Antibody design against an EthD domain-containing protein

The target is an EthD domain-containing protein from Nocardioides, and its residues are written without a prefix: MFRLTVQYDVPSDPATFDTQYFSQHVPLCASIPGLQATTFSKPRVVGPGTAPYLVAELDFEDVDSFKAAMASPEMGAVAADADTLPAGRVMFTGQLSDG

The starting antibody Fv has heavy (H:) and light (L:) chains, each numbered sequentially: VH: EVQLVQSGPELKKPGASVKVSCKASGYTSTIGVINWVRQAPGQGLEWMGWIILYDGDPTYADDFKGRFVFSLDTSVSTAYLQISSLKAEDTAVYYCERMDRYPNWGQGTLVTVSS VL: DIQVTQSPSSLSASVGDRVTITCITSTDSGKNLNWYQQKPGKVPKLLISGASNLQPGVPSRFSGSGSGTDFTLTISSLQPEDVATYYCLQYKQTPWTFGQGTKVEIK

This is the structural model for those sequences.
């Protein structure tokens, strides 16, 4: 499995962010080609430090499936909508391992 | 708005090489690809492959593995198609295209290969 | 590889006619199918993405439908400026494949 992780900063208005994110942004993700799983969490810090407000994890079979998704108009629409969200974000990818 | 502007037409002899450029304007993200599409005279559209914008990793359709090389120069927001050992059957219009975030086609580059 | 069969290869219709073009993919392609218009001597233009999503600036007489293996482009009332070759493209999996095209003419 190959994972795209998106971490969102704490928004100034969490209620507005949540409404836009879950009612508008998340449904766009459903059409991404090759997407096998999507999960969301609102993490809490364990110990000192800070946690992101929301973490999205998008899983693909392999890196090639992820690259094909990046080429798609569906991922383009998701990226454009993400830019309208009222929170900053950081994105990164990685090959999952069994550990 | 992303605009894709391609280099001008090329007239080449068999065995030569050609490098077609595709300059993107308005580019603000490393997410996405540039596709290359071939159209031989009087023929349909043929997907050649793409190059990933964030790492320059190309993918080729089987018929284009070998003499066809995609590359990227992010310092000038330009993608390139290089064709080596040109053959008469390489005569075509070559398009760069993006359908992800800012769908658009380049104007096409006619490459003519004749003796 | 996913094969794409586009039909008809050509058609001739009168102004105002309803025109239907079909694409059939050999494997379930979900909604991962685009429609393109190429007017004579011009570059291709994306009309419809994701089977049914009309692109900005495209007239509302164009619509797309279907999912899985059967996809349709409809022009509800053919206009003279719609003379073009129309292509579908599946992007469910690589290699991405275009249909062979449908040439639309006014009789």
């Amino acid at each position: 499995m190959f994972r795209l992780t998106v971490q969102y900063d704490v928004p100034s208005d969490p209620a507005t962010f949540d409404t836009q994110y879950f009612s508008q942004h998340v449904p766009l993700c459903a059409s991404i080609p090759g997407l096998q799983a999507t999960t969301f969490s609102k993490p809490r810090v364990v110990g000192p430090g800070t946690a992101p407000y929301l973490v999205a994890e998008l899983d693909f079979e392999d890196v090639d499936s992820f690259k094909a998704a990046m080429a798609s108009p569906e991922m383009g629409a998701v990226a454009a909508d993400a830019d309208t969200l009222p929170a900053g974000r950081v994105m990164f990818t990685g090959q999952l391992s069994d550990g | 708005e992303v605009q894709l502007v391609q280099s001008g037409p090329e007239l080449k002899k068999p065995g030569a090489s050609v490098k077609v450029s595709c300059k993107a304007s308005g580019y603000t993200s490393t997410i996405g690809v540039i596709n290359w599409v071939r159209q031989a005279p009087g023929q349909g559209l043929e997907w050649m492959g793409w190059i990933i914008l964030y790492d320059g990793d190309p993918t080729y359709a089987d018929d284009f593995k070998g003499r066809f090389v995609f590359s990227l120069d992010t310092s000038v927001s330009t993608a390139y198609l290089q064709i080596s050992s040109l053959k008469a059957e390489d005569t075509a219009v070559y398009y760069c295209e993006r359908m992800d975030r800012y769908p658009n086609w380049g104007q096409g580059t006619l490459v003519t290969v004749s003796s | 590889d996913i094969q794409v069969t586009q039909s008809p290869s050509s058609l001739s219709a009168s102004v105002g006619d309803r025109v239907t073009i079909t694409c059939i993919t050999s494997t379930d392609s979900g909604k991962n199918l685009n429609w393109y218009q190429q007017k004579p001597g011009k570059v291709p233009k994306l009309l419809i993405s994701g089977a049914s999503n009309l692109q900005p600036g495209v007239p509302s007489r164009f619509s797309g439908s279907g999912s899985g293996t059967d996809f349709t482009l409809t022009i509800s009332s053919l206009q003279p400026e719609d003379v073009a070759t129309y292509y579908c493209l599946q992007y469910k999996q690589t290699p991405w494949t275009f249909g062979q095209g449908t040439k639309v003419e006014i009789k």

All the structures and binding outcomes here are computed predictions, and none comes from an experiment.

1. We begin with two changes to the starting design, H:I52M and H:M99Y. Predicted affinity rises. In CDR-H2, the isoleucine touches only K67, while the longer, unbranched methionine also reaches M70. In CDR-H3, tyrosine takes over the contact with P73, and an aromatic face generally suits a proline ring. Elsewhere, H:I31 picks up A79 and L:N32 picks up P33. Broader packing is a plausible explanation, though we cannot divide the credit between the changes. Both are kept, and this candidate becomes the reference, the best design so far, on which we build and against which we compare.

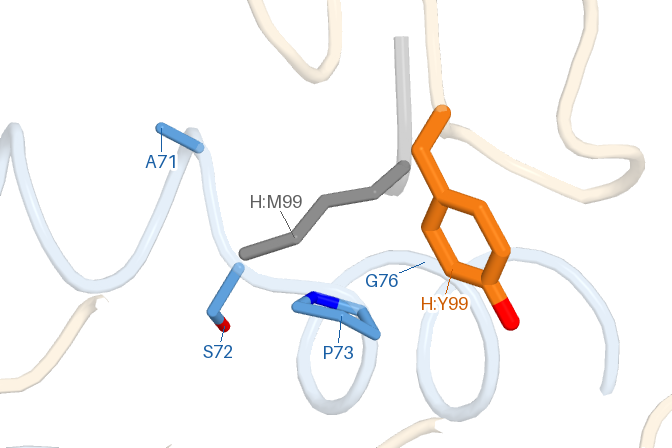
H:M99Y beside target A71, S72, P73 and G76, with the old side chain in gray, the new one in orange and target residues in blue. These views use one predicted model apiece and draw its polar contacts as dashes; only those that persist from model to model count as bonds in the text.

2. The next candidate pairs H:D100N with L:Y91R, and predicted affinity falls sharply. L:Y91, in CDR-L3, lies against S72, P73 and E74 and makes a hydrogen bond to E74. Arginine trades all that for a salt bridge to E74. Position H:100 only grazes the target near G76 with either side chain. Some new contacts appear, including a hydrogen bond from L:S49 to E74, but H:Y54 loses M70 and L:N32 loses P33. Lost packing may outweigh the new polar contacts, and we keep neither change.

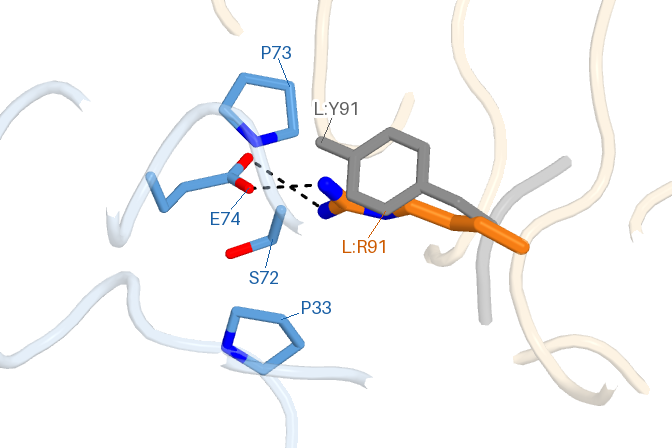
L:Y91R with target P33, S72, P73 and E74.

3. Now we combine H:I34V, H:M52F and H:P58T. The set is predicted to be harmful. Positions H:34 and H:58 make no lasting contact with the target before or after, and phenylalanine touches K67 and M70 just as methionine does. However, the antibody shifts on the target, taking H:Y54 off F66 and M70, and H:I31 off A79. A rigid ring at H:52 could be responsible, as could the loss of a proline that shapes the loop. The reference stands.

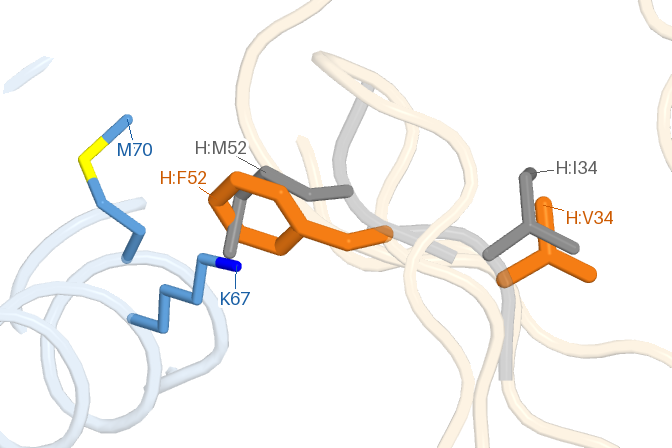
H:M52F and H:I34V, shown with target K67 and M70.

4. Here is L:Y91R by itself. Predicted affinity falls, though less steeply than in candidate 2. Again a salt bridge to E74 replaces the tyrosine's hydrogen bond and its packing along S72, P73 and E74, and again L:N32 loses P33. New contacts from H:Y99 to S72 and L:L46 to P73 do not make up for it. Exposed salt bridges compete with water and often contribute little, so the ring's coverage is probably worth more. The comparison also suggests that H:D100N adds a cost, at least alongside this arginine. We retain the tyrosine.

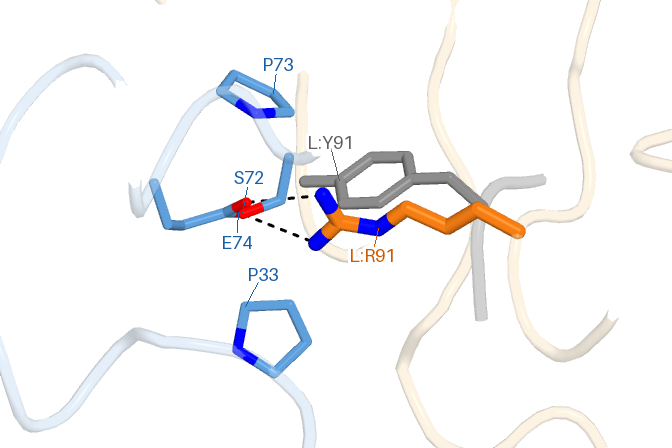
L:Y91R near target P33, S72, P73 and E74.

5. With H:V33I, H:W50D and H:R101I together, predicted affinity drops. H:W50 covers A68 and A71, whereas aspartate forms a salt bridge with K67. Position H:33 moves from A71 to K67 and M70, and H:101 touches A80 with either side chain. The antibody settles differently, gaining a hydrogen bond from L:T94 to D64, among other contacts, while H:M52 loses M70 and H:Y54 loses both F66 and M70. The disturbed hydrophobic packing seems the likely cost, but no single change can be blamed. All three are dropped.

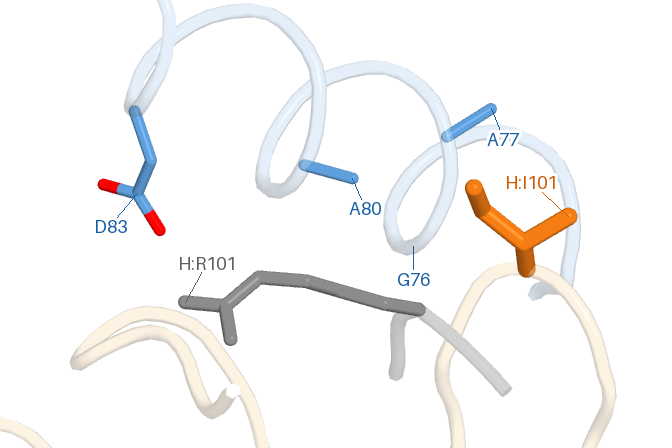
H:R101I with target G76, A77, A80 and D83.

6. This candidate carries only H:M52Y, which is predicted to be very harmful. Tyrosine keeps the methionine's contacts with K67 and M70 and adds a hydrogen bond to the K67 backbone. Yet nearby H:Y54 comes away from F66, as it does with phenylalanine at H:52 in candidate 3. We can infer that an aromatic ring here interferes with its neighbor's fit, while flexible methionine accommodates it. An extra hydrogen bond does not guarantee a better interface, and methionine stays.

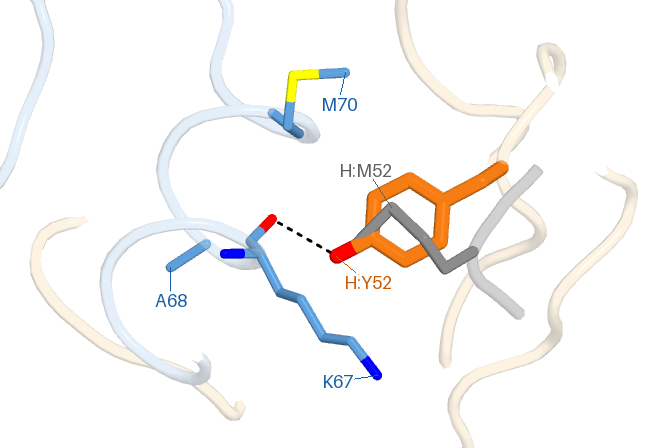
H:M52Y beside target K67, A68 and M70.

7. Next come H:T30A, H:G56F and L:N32E, and predicted affinity rises. The changed residues themselves tell us little. H:30 still only brushes M70, H:56 still has no stable contact, and L:32, in CDR-L1, still rests on P33. The new interaction is a salt bridge from the unchanged H:D55 to K67. Replacing the adjacent glycine may favor a loop shape that presents this aspartate, but no candidate tests that separately. All three changes pass into the new reference.

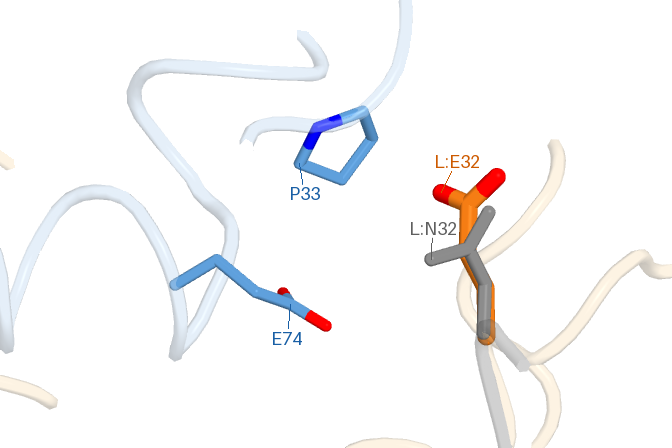
L:N32E with target P33 and E74.

8. We turn to H:I31Y, H:Y54F and H:Y99M. Together they lower predicted affinity. In CDR-H1, tyrosine touches the same M70, A79 and M91 as isoleucine, and methionine at H:99 still meets P73. The visible loss is at H:54, where tyrosine spans F66, K67 and M70 but phenylalanine holds only F66. The hydroxyl may help position the ring, although the other two changes could matter as well. The reference is unchanged.

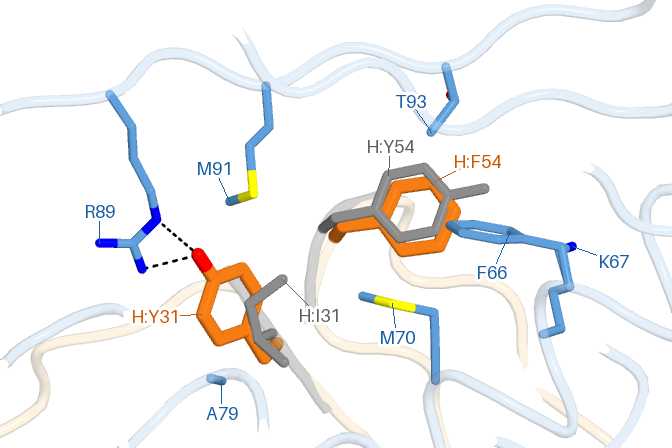
H:I31Y and H:Y54F among target F66, K67, M70, A79, R89, M91 and T93.

9. The changes here are H:G32V, H:Y99I and L:Y91D. We see a large fall in predicted affinity. Aspartate gives up the packing and hydrogen bond of L:Y91 and puts a negative charge close to E74, which should repel it. Isoleucine at H:99 touches A71 and S72 instead of P73. H:32 loses its faint contact with M70, and H:I31 leaves M70 too. Gains elsewhere, including a salt bridge from H:R101 to D83, probably cannot offset losing both tyrosines around P73. Nothing is carried forward.

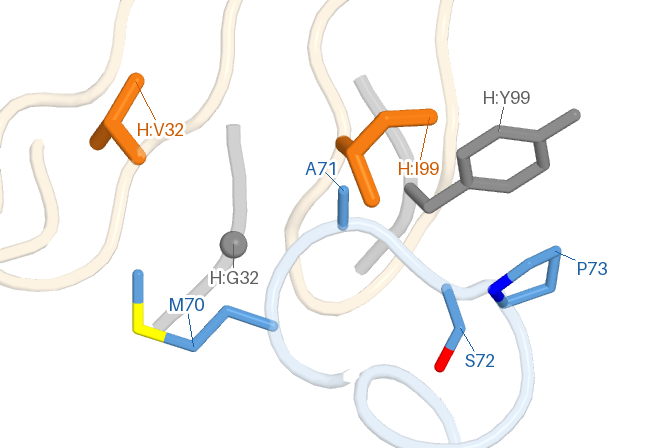
H:Y99I and H:G32V with target M70, A71, S72 and P73.

10. What happens with H:Y27W and L:S49G? Predicted affinity falls. H:Y27 makes a marginal contact with D83 that the larger tryptophan does not sustain. L:S49 is a framework residue that sits against P73, and glycine, having no side chain, loses that contact. Either loss could contribute, so even small contacts and those outside the CDRs may count. We keep the original residues.

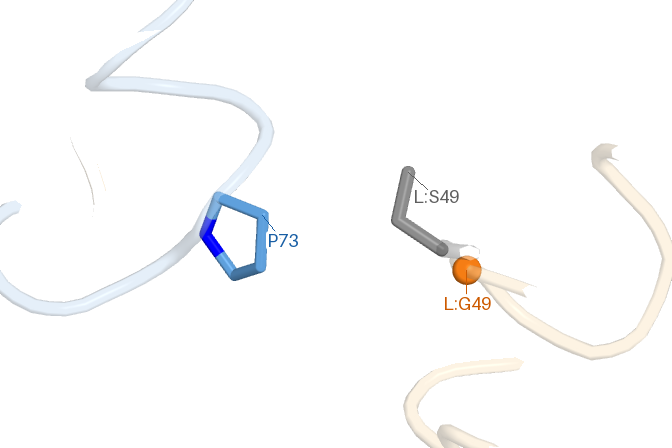
L:S49G next to target P73.

11. Now we make the single change L:W96Q, and it is predicted to be helpful. The CDR-L3 tryptophan rests on A71, while glutamine makes no persistent target contact. Meanwhile H:Y99 extends its packing to S72 and H:D100 settles against G76, although H:R101 lets go of A80. One reading is that removing the bulky ring lets CDR-H3 sit better on the target. A residue can touch the target and still be worth replacing. This candidate becomes the reference.

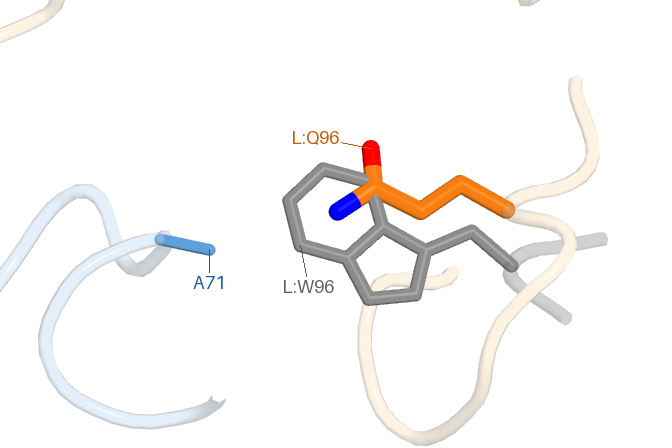
L:W96Q with target A71.

12. Combining H:I31D, H:V33L and L:E32Q sends predicted affinity steeply down. In the reference, H:I31 lies on a nonpolar patch made of M70, M75, A79 and M91. Aspartate only skims M70 and M91, and its charge is poorly suited to that surface. The other two positions keep their partners, A71 for H:33 and P33 for L:32. CDR-H3 loses its contacts with S72, P73 and G76, while H:R101 gains A79 and A80 but approaches the like charge of R89. The aspartate is a natural suspect, though it is not tested alone. We discard the set.

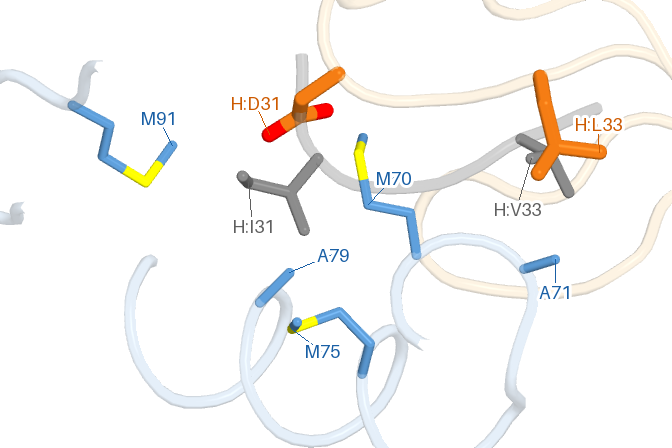
H:I31D and H:V33L with target M70, A71, M75, A79 and M91.

13. We move to H:D55E and L:E32M. The pair is predicted to be strongly harmful. Glutamate keeps the charge of H:D55 but is one carbon longer, and the salt bridge to K67 disappears. Methionine at L:32 maintains the contact with P33. H:Y54 also loses K67, and H:D100 loses G76. This suggests that the position of the charge matters as well as its sign, although the light chain change may share the cost. The reference stays.

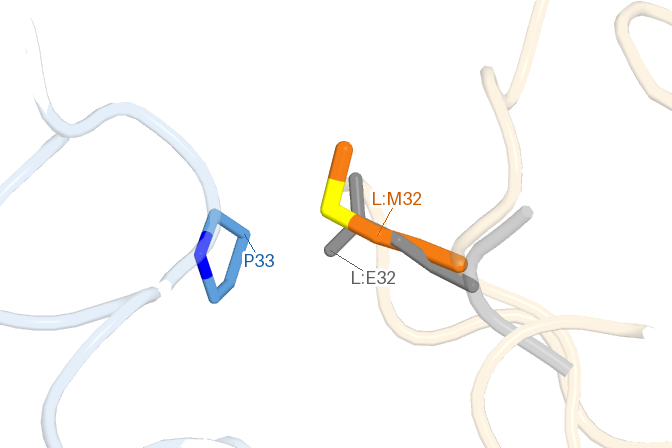
L:E32M beside target P33.

14. This candidate has H:Y99V and L:Y91L, and the loss in predicted affinity is large. Valine still touches S72 and P73, but leucine abandons S72, P73 and E74, cannot make the hydrogen bond, and merely brushes A68. Despite a few new contacts, H:I31 loses M75, and both H:Y54 and H:D55 lose K67. Neither arginine, aspartate nor leucine reproduces the contacts of L:Y91, which suggests that its ring and hydroxyl work together. Both tyrosines remain.

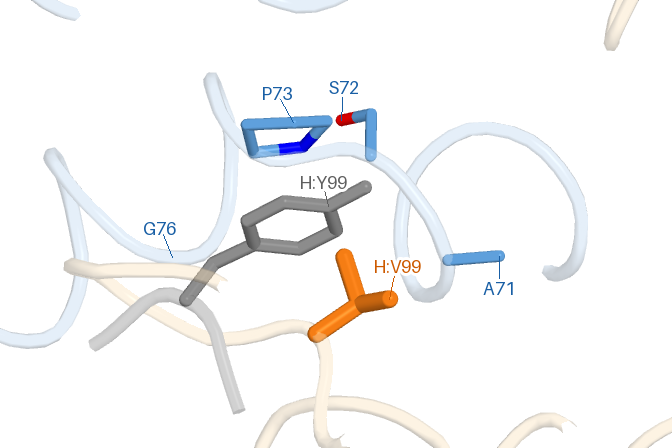
H:Y99V with target A71, S72, P73 and G76.

15. Now consider H:V33I alone. Predicted affinity falls sharply. Isoleucine adds just one carbon and touches A71 as valine does. H:Y99 gains A71, but H:Y54 loses K67 and H:D100 loses G76. The contacts do not fully explain so large an effect. A tight space is one possibility, consistent with the lower predicted affinity of candidates 5 and 12, which also enlarge this residue. Valine is retained.

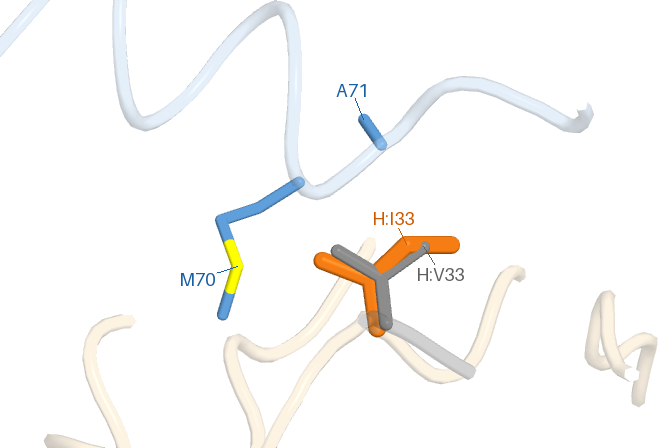
H:V33I near target M70 and A71.

16. For H:D55M with L:S49G, the prediction is a large drop in affinity. Methionine exchanges the K67 salt bridge for packing on F66 and T93, and glycine again loses P73. H:Y54 is no longer in contact with F66, K67 or M70, perhaps because methionine competes for its place. New contacts form, including H:F56 with F2, but they apparently do not replace what the tyrosine and the salt bridge provide. Neither change is kept.

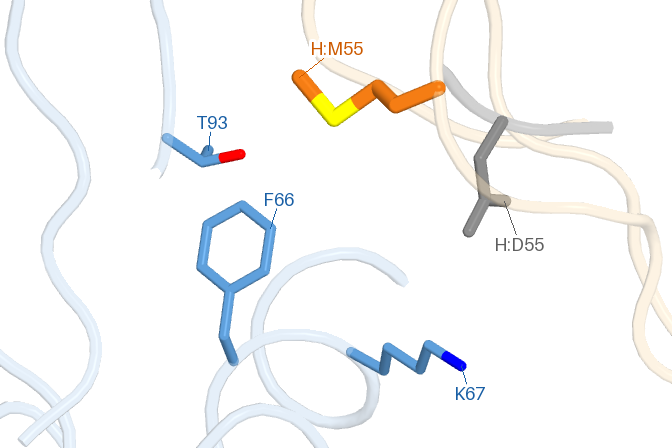
H:D55M with target F66, K67 and T93.

17. We try H:I31Q, H:Y54M and H:Y99M, and predicted affinity declines steeply. Each position covers less of the target. Glutamine keeps M70 and M91 but loses M75 and A79. Methionine at H:54 retains only F66, and methionine at H:99 only P73. H:D100 also leaves G76, and H:R101 gains A80 but comes near the positive R89. The cost may well be spread across all three changes, and the reference holds.

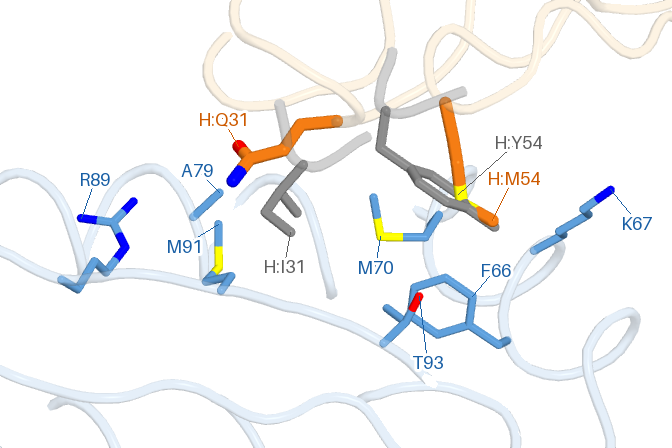
H:I31Q and H:Y54M among target F66, K67, M70, A79, R89, M91 and T93.

18. Here we change CDR-H1 with H:S29K and H:G32Y. They are predicted to be harmful. The serine lightly touches A79 and R89, and the glycine M70, while neither larger replacement holds a contact. Between them, H:I31 loses M75 and A79. H:Y54 gains a hydrogen bond to T93 but loses K67. The small residues may let the loop place H:I31 on its patch, and we leave them as they are.

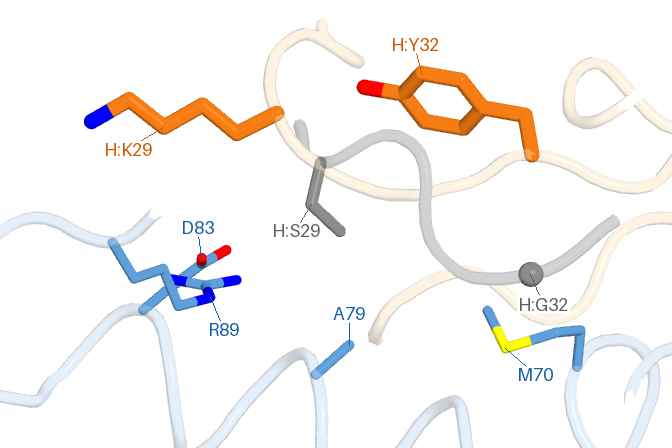
H:S29K and H:G32Y with target M70, A79, D83 and R89.

The best design overall is candidate 11, which carries H:T30A, H:I52M, H:G56F, H:Y99 in place of methionine, L:N32E and L:W96Q. Its predicted affinity is far above that of the starting design, and its interface is modelled with confidence.

Its sequences are: VH: EVQLVQSGPELKKPGASVKVSCKASGYTSAIGVINWVRQAPGQGLEWMGWIMLYDFDPTYADDFKGRFVFSLDTSVSTAYLQISSLKAEDTAVYYCERYDRYPNWGQGTLVTVSS VL: DIQVTQSPSSLSASVGDRVTITCITSTDSGKELNWYQQKPGKVPKLLISGASNLQPGVPSRFSGSGSGTDFTLTISSLQPEDVATYYCLQYKQTPQTFGQGTKVEIK

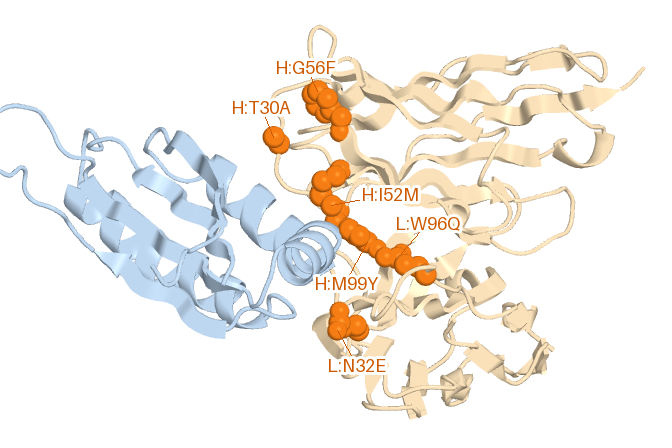
The whole final complex, with the target in pale blue, the antibody in pale orange and side chains that differ from the start as orange spheres.

So what does this target want from a binder? The predictions favor close packing on its mostly helical surface from F66 to A79, extending to M91 on a strand. They favor a compact hydrophobic residue, H:I31, on M70, M75, A79 and M91, and the small H:V33 beside H:W50 on A71. Around F66, K67 and M70, they favor flexible H:M52 with aromatic H:Y54, while the short acidic side chains of H:D55 and H:D57 pair with K67. At S72, P73 and E74, they favor two tyrosines, H:Y99 and L:Y91, the latter hydrogen bonding to E74, with support from L:S49 on P73 and H:D100 on G76.

The clearest predicted preferences come from single changes: tyrosine over arginine at L:91, methionine over tyrosine at H:52, valine over isoleucine at H:33, and glutamine over tryptophan at L:96. With less certainty, the combined changes argue against polar residues at H:31, bulk at H:29 and H:32, replacing H:Y54 or H:D55, and a negative charge at L:91 facing E74. Throughout, the predictions favor preserving the fit of neighboring residues over adding a salt bridge or hydrogen bond at its expense.